# Side-chain changes in a minibinder against an RNA-binding S4 domain-containing protein

The target is an RNA-binding S4 domain-containing protein from Hyphomicrobiales.

Target sequence: MAAARPEEASPDRARLDVWLWRARVVKTRALAARLAESGHVRVNGRRTTAPGRGVRTGDVLTIALESTVRVLRVADLGARRGPPSEARGLFVELGAAAPLN

Starting binder sequence: QITNPAYVYAFLFRREGGGIVTYKLMLVFLDKDYAILDSVRVEVRARPGALSDEEVGRRLAEKMVEALRAKQ

Structure prediction before any mutation:
Amino acid sequence: MAAARPEEASPDRARLDVWLWRARVVKTRALAARLAESGHVRVNGRRTTAPGRGVRTGDVLTIALESTVRVLRVADLGARRGPPSEARGLFVELGAAAPLN
Amino acid sequence: QITNPAYVYAFLFRREGGGIVTYKLMLVFLDKDYAILDSVRVEVRARPGALSDEEVGRRLAEKMVEALRAKQ
Repeated sequence: MAAARPEEASPDRARLDVWLWRARVVKTRALAARLAESGHVRVNGRRTTAPGRGVRTGDVLTIALESTVRVLRVADLGARRGPPSEARGLFVELGAAAPLN
Repeated sequence: QITNPAYVYAFLFRREGGGIVTYKLMLVFLDKDYAILDSVRVEVRARPGALSDEEVGRRLAEKMVEALRAKQ
């Protein structure tokens, strides 16, 4: 049996890029993969460039977007990219700020 | 003011459009509970190829030091 790594195939984990897309952090799976690869996402404080990095409930993501930074705690892995109201249930927002110049 | 951060994260962005490359450096200051204490962004803009990566890094660092001092 070729077991999937816990981070990628476990029912209590989702891929980082899939989760970012489900949570509507970005519009498309391709943008989610690029965001995850960019070094602009930290999982529990550690920078990642792996779109397939596993995330699970309780993880804290720091996400730097072009004009803002968000800190999200994963509340649910979700099963799909649903409407915005469903996406808001996938996380708790711990902080958001536009950068000061 | 930025006081007693538990974490300081740096993010570098590059975007090209309209014949200009924009490089942005963002620092995010967080407390131990991941609440955002502050964030500071600076940028350098240049025509493509006008600056080496090293020159961009130096200018971003200089602008960041200046921006942080202004917040003290």

Every structure and binding effect described here is predicted by computation, not measured.

Mutant 1. F13K, in the binder's first strand, is predicted to destabilize the complex strongly, and the starting binder remains the best design so far. F13 lies against target H40, A64, L65 and E66. With lysine there, the binder cannot be placed reliably, so its new contacts are unknown. A flexible, charged chain is probably a poor substitute for a flat nonpolar ring, even with the acidic E66 nearby.

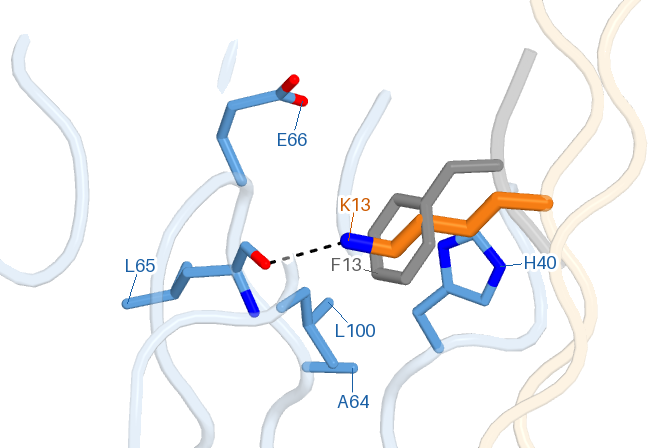
Binder change F13K near target H40, A64, L65 and E66, with the old side chain in gray, the new one in orange and target residues in blue. Dashes in these pictures mark polar contacts in a single prediction; the discussion ignores those that don't recur across predictions.

Mutant 2. Y9F, also in the first strand, is predicted to stabilize the complex, and this mutant becomes the best design so far. Tyrosine and phenylalanine both rest against target R42, G45 and T62, so the contacts alone do not explain the gain. The tyrosine hydroxyl makes no evident hydrogen bond to the target, and removing it may spare the cost of shielding a polar group from water.

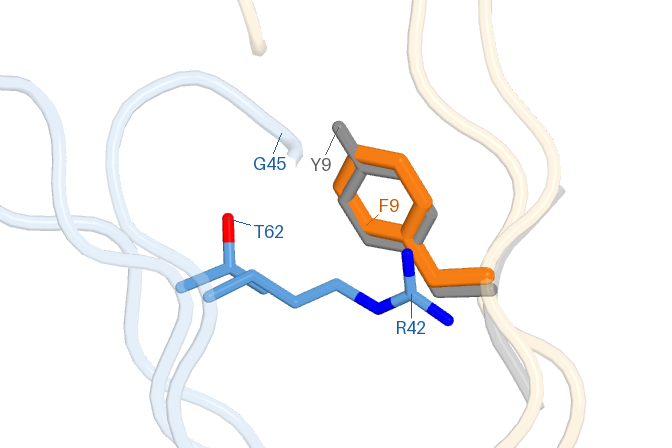
Binder change Y9F beside target R42, G45 and T62.

Mutant 3. A large predicted destabilization follows from F11T, which is dropped. In the binder's first strand, F11 spans target H40, R42, T62 and A64, whereas threonine reaches only H40 and A64. Binder Y34 also loses touch with target V71. A backbone hydrogen bond appears between binder A10 and target R47, but it seems not to make up for the surface that the ring covers.

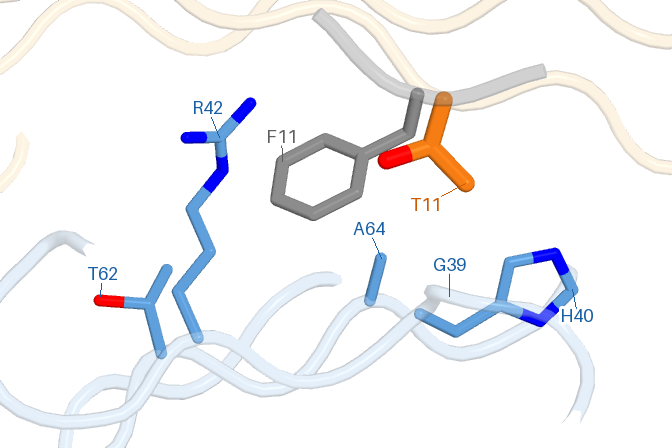
Binder change F11T with target H40, R42, T62 and A64.

Mutant 4. Y34E, in a binder loop, is predicted to destabilize the complex severely and is set aside. The tyrosine sits against target V60 and V71, while glutamate only grazes these valines and T62. Valine side chains offer a carboxylate neither a countercharge nor a hydrogen bond, so the change probably trades useful nonpolar contact for a poorly placed charge.

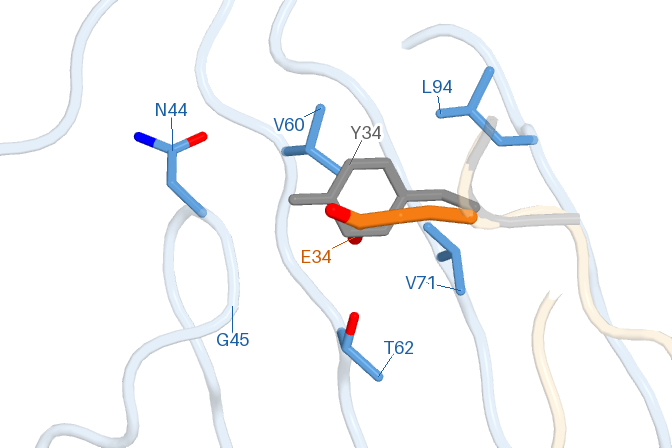
Binder change Y34E near target V60, T62 and V71.

Mutant 5. With F13N, the complex is predicted to be far less stable, so F13 stays. Asparagine keeps the contact with target H40 but gives up A64, L65 and E66. The salt bridge from binder K24 to target E66 also disappears, while binder M26 gains contact with target V69. Since a neutral residue fares as poorly as lysine, loss of the nonpolar ring is a likelier cause than charge alone.

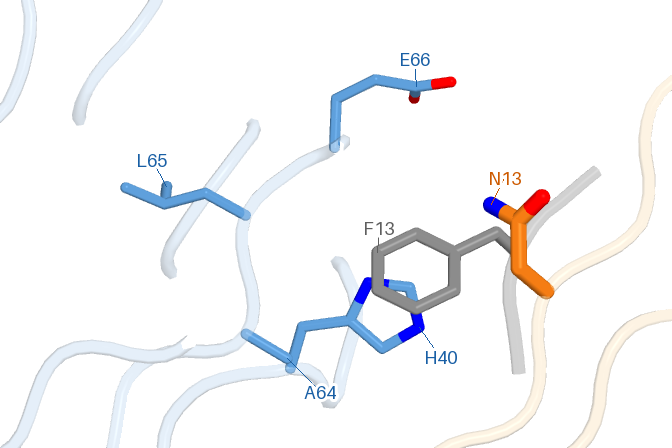
Binder change F13N with target H40, A64, L65 and E66.

Mutant 6. F9W is predicted to destabilize the complex and is not retained. Tryptophan meets the same target residues as phenylalanine: R42, G45 and T62. Elsewhere, binder R41 gains contact with target P99, and binder Y34 separates from target V71. The bulkier ring may shift the binder slightly. Both tryptophan and tyrosine add size and a polar group, and the site appears to prefer the plain phenyl ring.

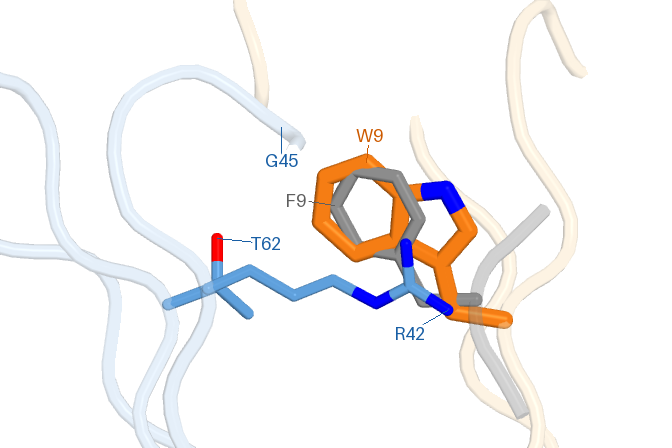
Binder change F9W beside target R42, G45 and T62.

Mutant 7. Y34L lowers the predicted stability of the complex, and the tyrosine is kept. Leucine still touches target V60 but no longer reaches V71. The penalty is smaller than with glutamate, which suggests that nonpolar character satisfies part of this site's needs and that the breadth of an aromatic ring supplies more.

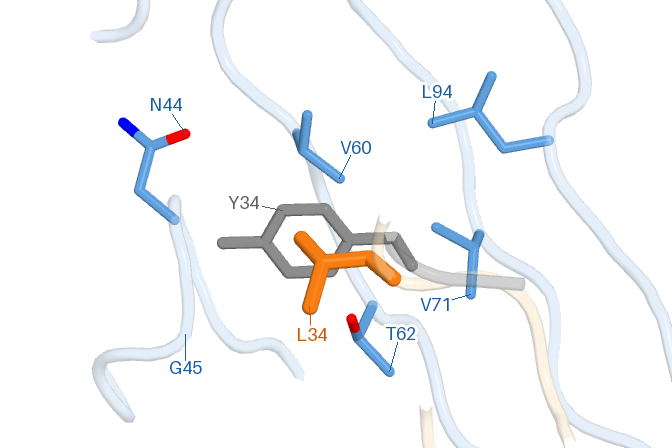
Binder change Y34L near target V60 and V71.

Mutant 8. I36R, in the same binder loop, is predicted to destabilize the complex and is discarded. Isoleucine nestles against target V71 and the stretch formed by G95, A96 and A97. Arginine makes only glancing contact with target V69, G95 and A98. This patch of small, uncharged residues probably suits a compact hydrophobic side chain better than a long one ending in a charge.

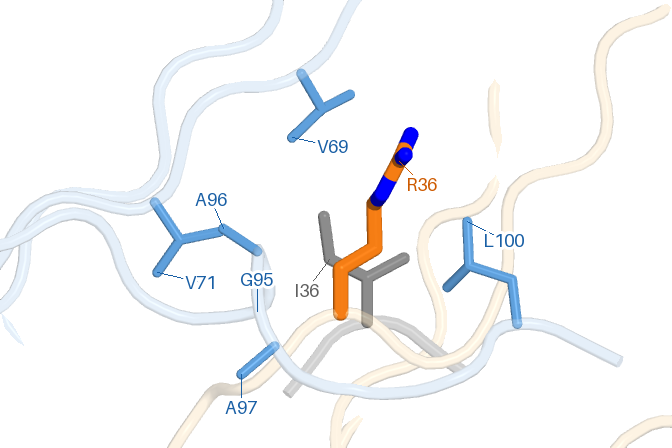
Binder change I36R among target V69, V71, G95, A96 and A97.

Mutant 9. L12I leaves the predicted stability essentially unchanged, and the best design so far keeps its leucine. Either residue forms a backbone hydrogen bond to target H40. Neighboring side chains in a strand point in opposite directions, so with binder F11 and F13 facing the target, this one probably faces away. That would explain why its shape matters little.

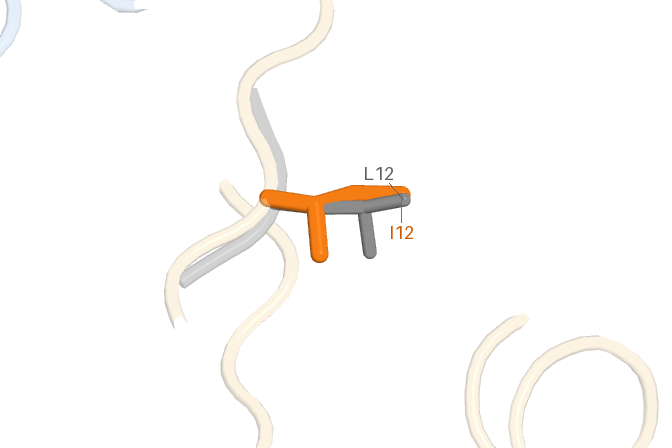
Binder change L12I, with no target residue close enough to be drawn.

Mutant 10. F13Y is predicted to destabilize the complex sharply and is rejected. Although tyrosine adds only a hydroxyl, it retains just the contact with target H40 and loses A64, L65 and E66. Binder M26 again picks up target V69. An aromatic ring is therefore not sufficient here. Taken with lysine and asparagine, the result suggests a closely fitted site that accommodates polar or charged groups poorly.

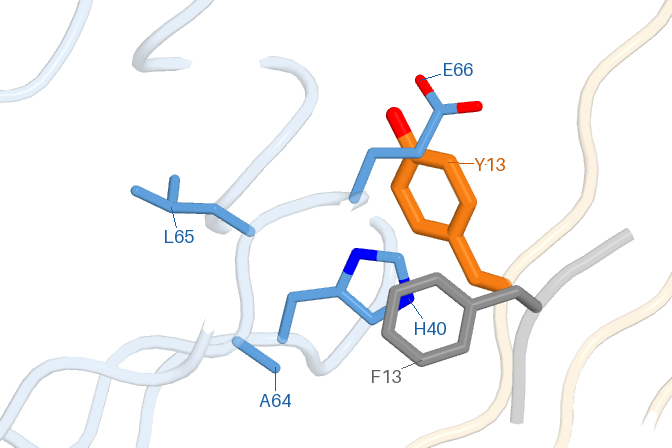
Binder change F13Y with target H40, A64, L65 and E66.

Mutant 11. The prediction for F11N is a destabilized complex, so F11 remains. Like threonine, asparagine touches target H40 and A64 but falls short of R42 and T62. Both results point to a need for a side chain broad enough to cover the whole patch. The contacts at this position do not show why the predicted loss is milder with asparagine.

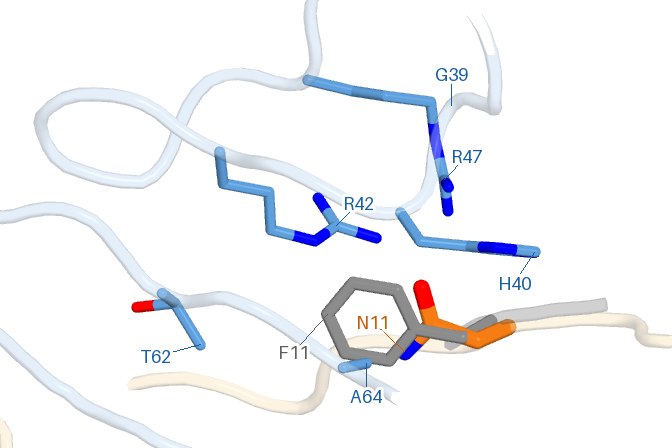
Binder change F11N with target H40, R42, T62 and A64.

Mutant 12. M26F, in the binder's second strand, is predicted to destabilize the complex and is not adopted. Methionine contacts target P99, whereas phenylalanine lies against target E66 instead. The rigid ring may be unable to follow the flexible methionine toward the proline, and so exchanges a nonpolar partner for a charged one.

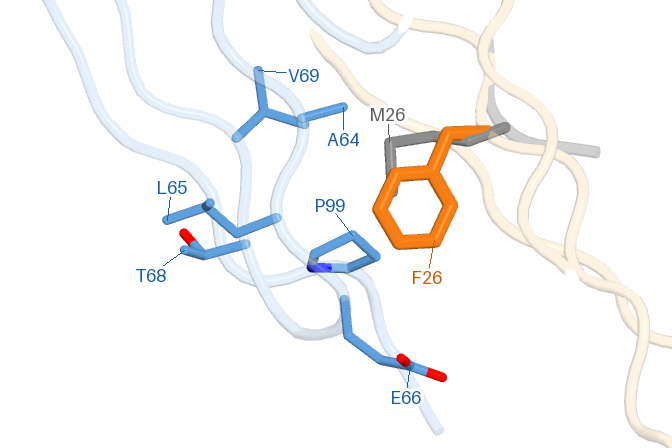
Binder change M26F near target E66 and P99.

Mutant 13. L12V is predicted to be roughly neutral for the complex, and L12 again stays. The backbone hydrogen bond to target H40 persists, and binder R41 gains a contact with target P99 without evident benefit. Leucine, isoleucine and valine all perform alike, as expected if this position binds through its main chain.

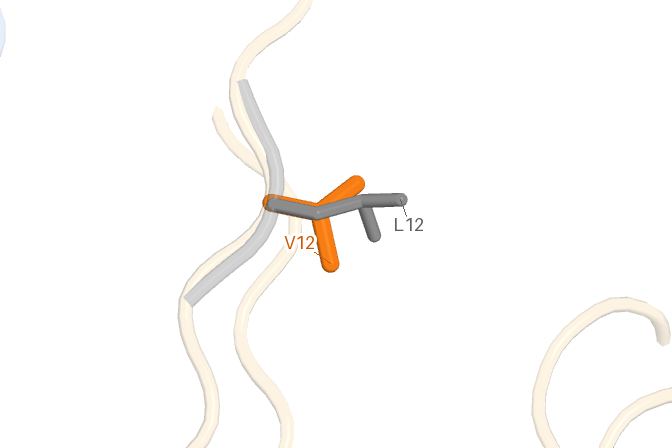
Binder change L12V, which has no target residue near enough to show.

Mutant 14. L30M, in the second strand, reduces the predicted stability of the complex and is left behind. Leucine only brushes target T62 and V71, while methionine makes fuller contact with both. The added contact does not explain the outcome. Leucine may help to support the binder's own structure, or the more flexible methionine may cost more to hold in place.

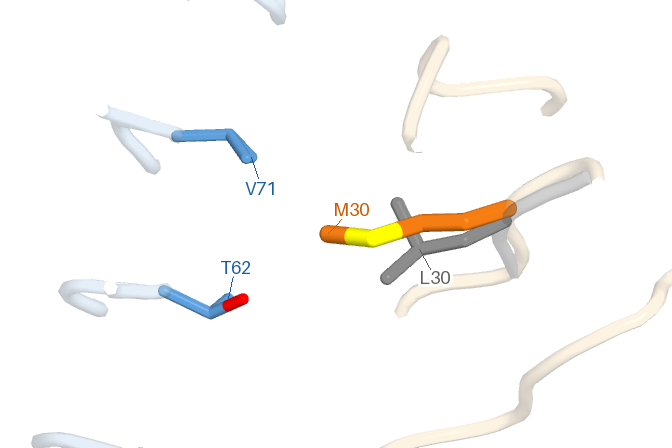
Binder change L30M beside target T62 and V71.

Mutant 15. R41K, in the binder's third strand, is predicted to stabilize the complex and joins Y9F in the best design so far. Arginine donates a hydrogen bond to the backbone of target E66. In this model, lysine lacks that bond and only skims target E66, S67, P99, L100 and N101. The positive charge is conserved, but nothing in these lighter contacts accounts for the improvement.

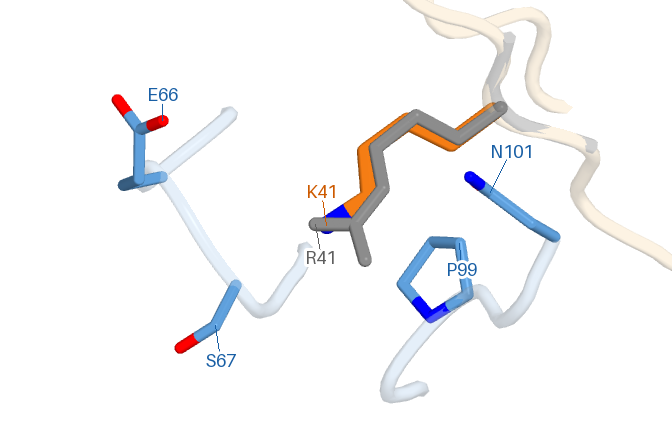
Binder change R41K near target E66, S67, P99 and N101.

Mutant 16. F13Y, now made in the design carrying K41, is again predicted to destabilize the complex strongly and is dropped. As before, tyrosine keeps target H40 and loses A64, L65 and E66. The salt bridge from binder K24 to target E66 and the contact of binder M26 with target P99 also go, while binder I36 gains target V69. The repeat supports the inference that the hydroxyl is poorly tolerated here.

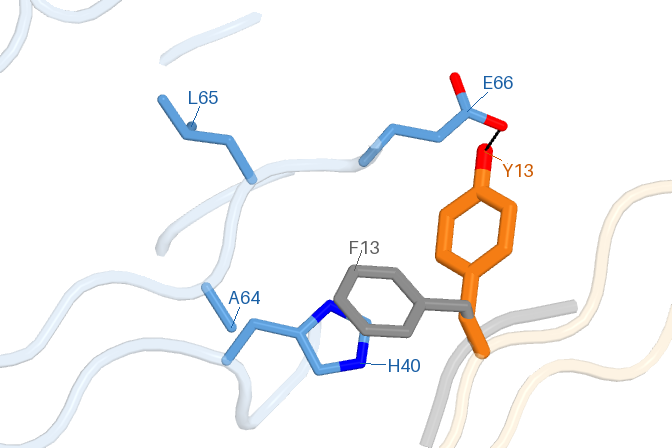
Binder change F13Y in the K41 background, with target H40, A64, L65 and E66.

Mutant 17. S39A, in the third strand, is predicted to stabilize the complex and is carried forward with Y9F and R41K. Serine and alanine both rest against target P99, and binder M26 now also reaches target V69. A proline ring offers a hydroxyl no hydrogen bond, so a methyl group is plausibly the better neighbor. The M26 contact is uncertain as an explanation, because it also appears in mutants predicted to be much less stable.

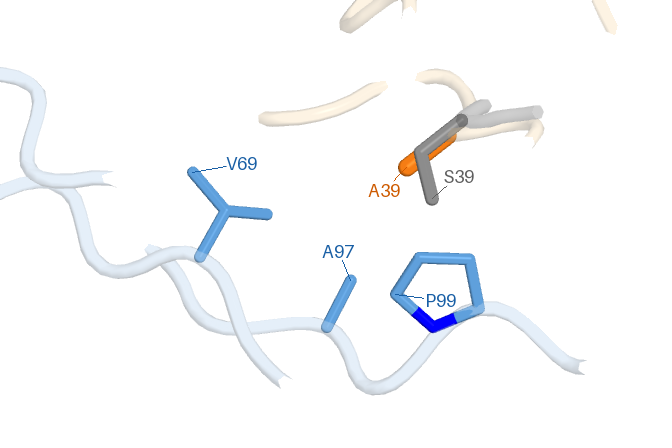
Binder change S39A near target V69, A97 and P99.

Mutant 18. L30N is predicted to destabilize the complex, so leucine is retained. Leucine lightly touches target T62 and V71, and asparagine only V71. Other contacts shift: binder F9 loses target T62, binder R15 settles against target E66, and binder Y34 meets target G45 and forms a hydrogen bond to the backbone of target N44. Together with the methionine result, this suggests that L30 matters mainly by positioning its neighbors.

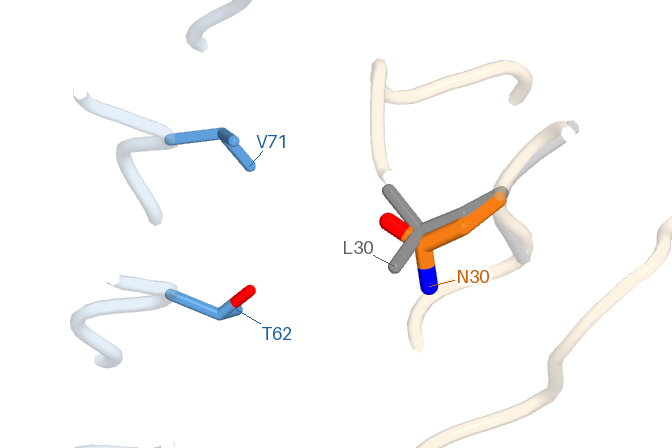
Binder change L30N beside target T62 and V71.

Mutant 19. K41R, which restores the original residue, makes no appreciable difference to the predicted stability, and K41 is kept. With A39 present, lysine and arginine both form a hydrogen bond to the backbone of target E66 and both contact target P99. The earlier advantage of lysine may therefore depend on its surroundings and should not be read as a general preference.

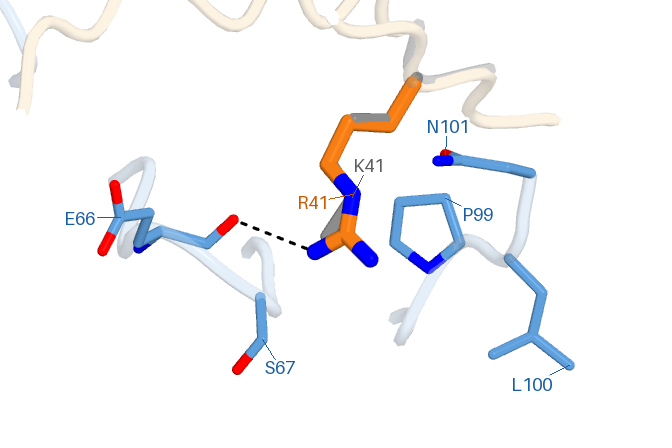
Binder change K41R near target E66, S67, P99, L100 and N101.

The best design overall is mutant 17, which carries Y9F, S39A and R41K. Its modelled interface is confident, and its complex is predicted to be far more stable than that of the starting binder.

Final binder sequence: QITNPAYVFAFLFRREGGGIVTYKLMLVFLDKDYAILDAVKVEVRARPGALSDEEVGRRLAEKMVEALRAKQ

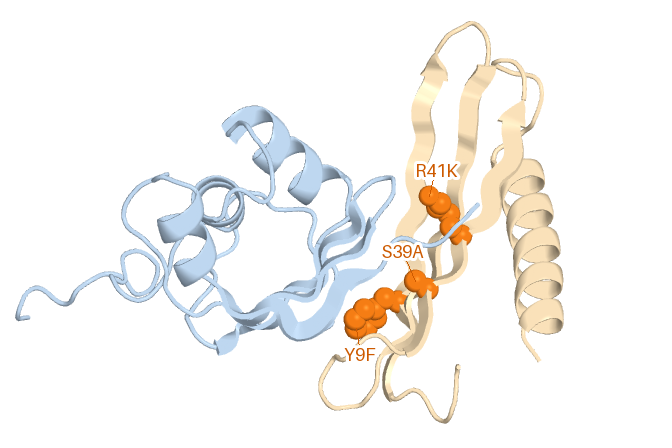
The whole final complex, with the target in pale blue, the binder in pale orange and the side chains that differ from the start as orange spheres.

For this target, the predictions favor a strand that presents phenylalanines at binder positions 9, 11 and 13. F9 covers target R42, G45 and T62; F11 covers H40, R42, T62 and A64; and F13 covers H40, A64, L65 and E66. Position 13 is the most demanding, since even tyrosine brings a large predicted loss. The same strand forms backbone hydrogen bonds from binder A10 to target R47 and from binder L12 to target H40, and binder R15 makes a salt bridge with target E66. Position 12 accepts leucine, isoleucine or valine.

Around this strand, the predictions favor mostly nonpolar side chains. These are an aromatic residue at binder position 34 against target V60, isoleucine at 36 against target V71 and G95 to A97, methionine at 26 against target V69 and P99, and alanine at 39 against P99. Binder V28 also meets target V69, though no change tests it. Leucine is preferred at 30 despite its slight contact, and either lysine or arginine serves at 41, beside the backbone of target E66.

The predictions argue against charges at binder positions 13, 34 and 36, small polar residues at 11, 13 and 30, and hydroxyls at 9, 13 and 39. They also disfavor tryptophan at 9, phenylalanine at 26 and methionine at 30, so extra bulk or closer contact is no guarantee of a more stable modelled complex.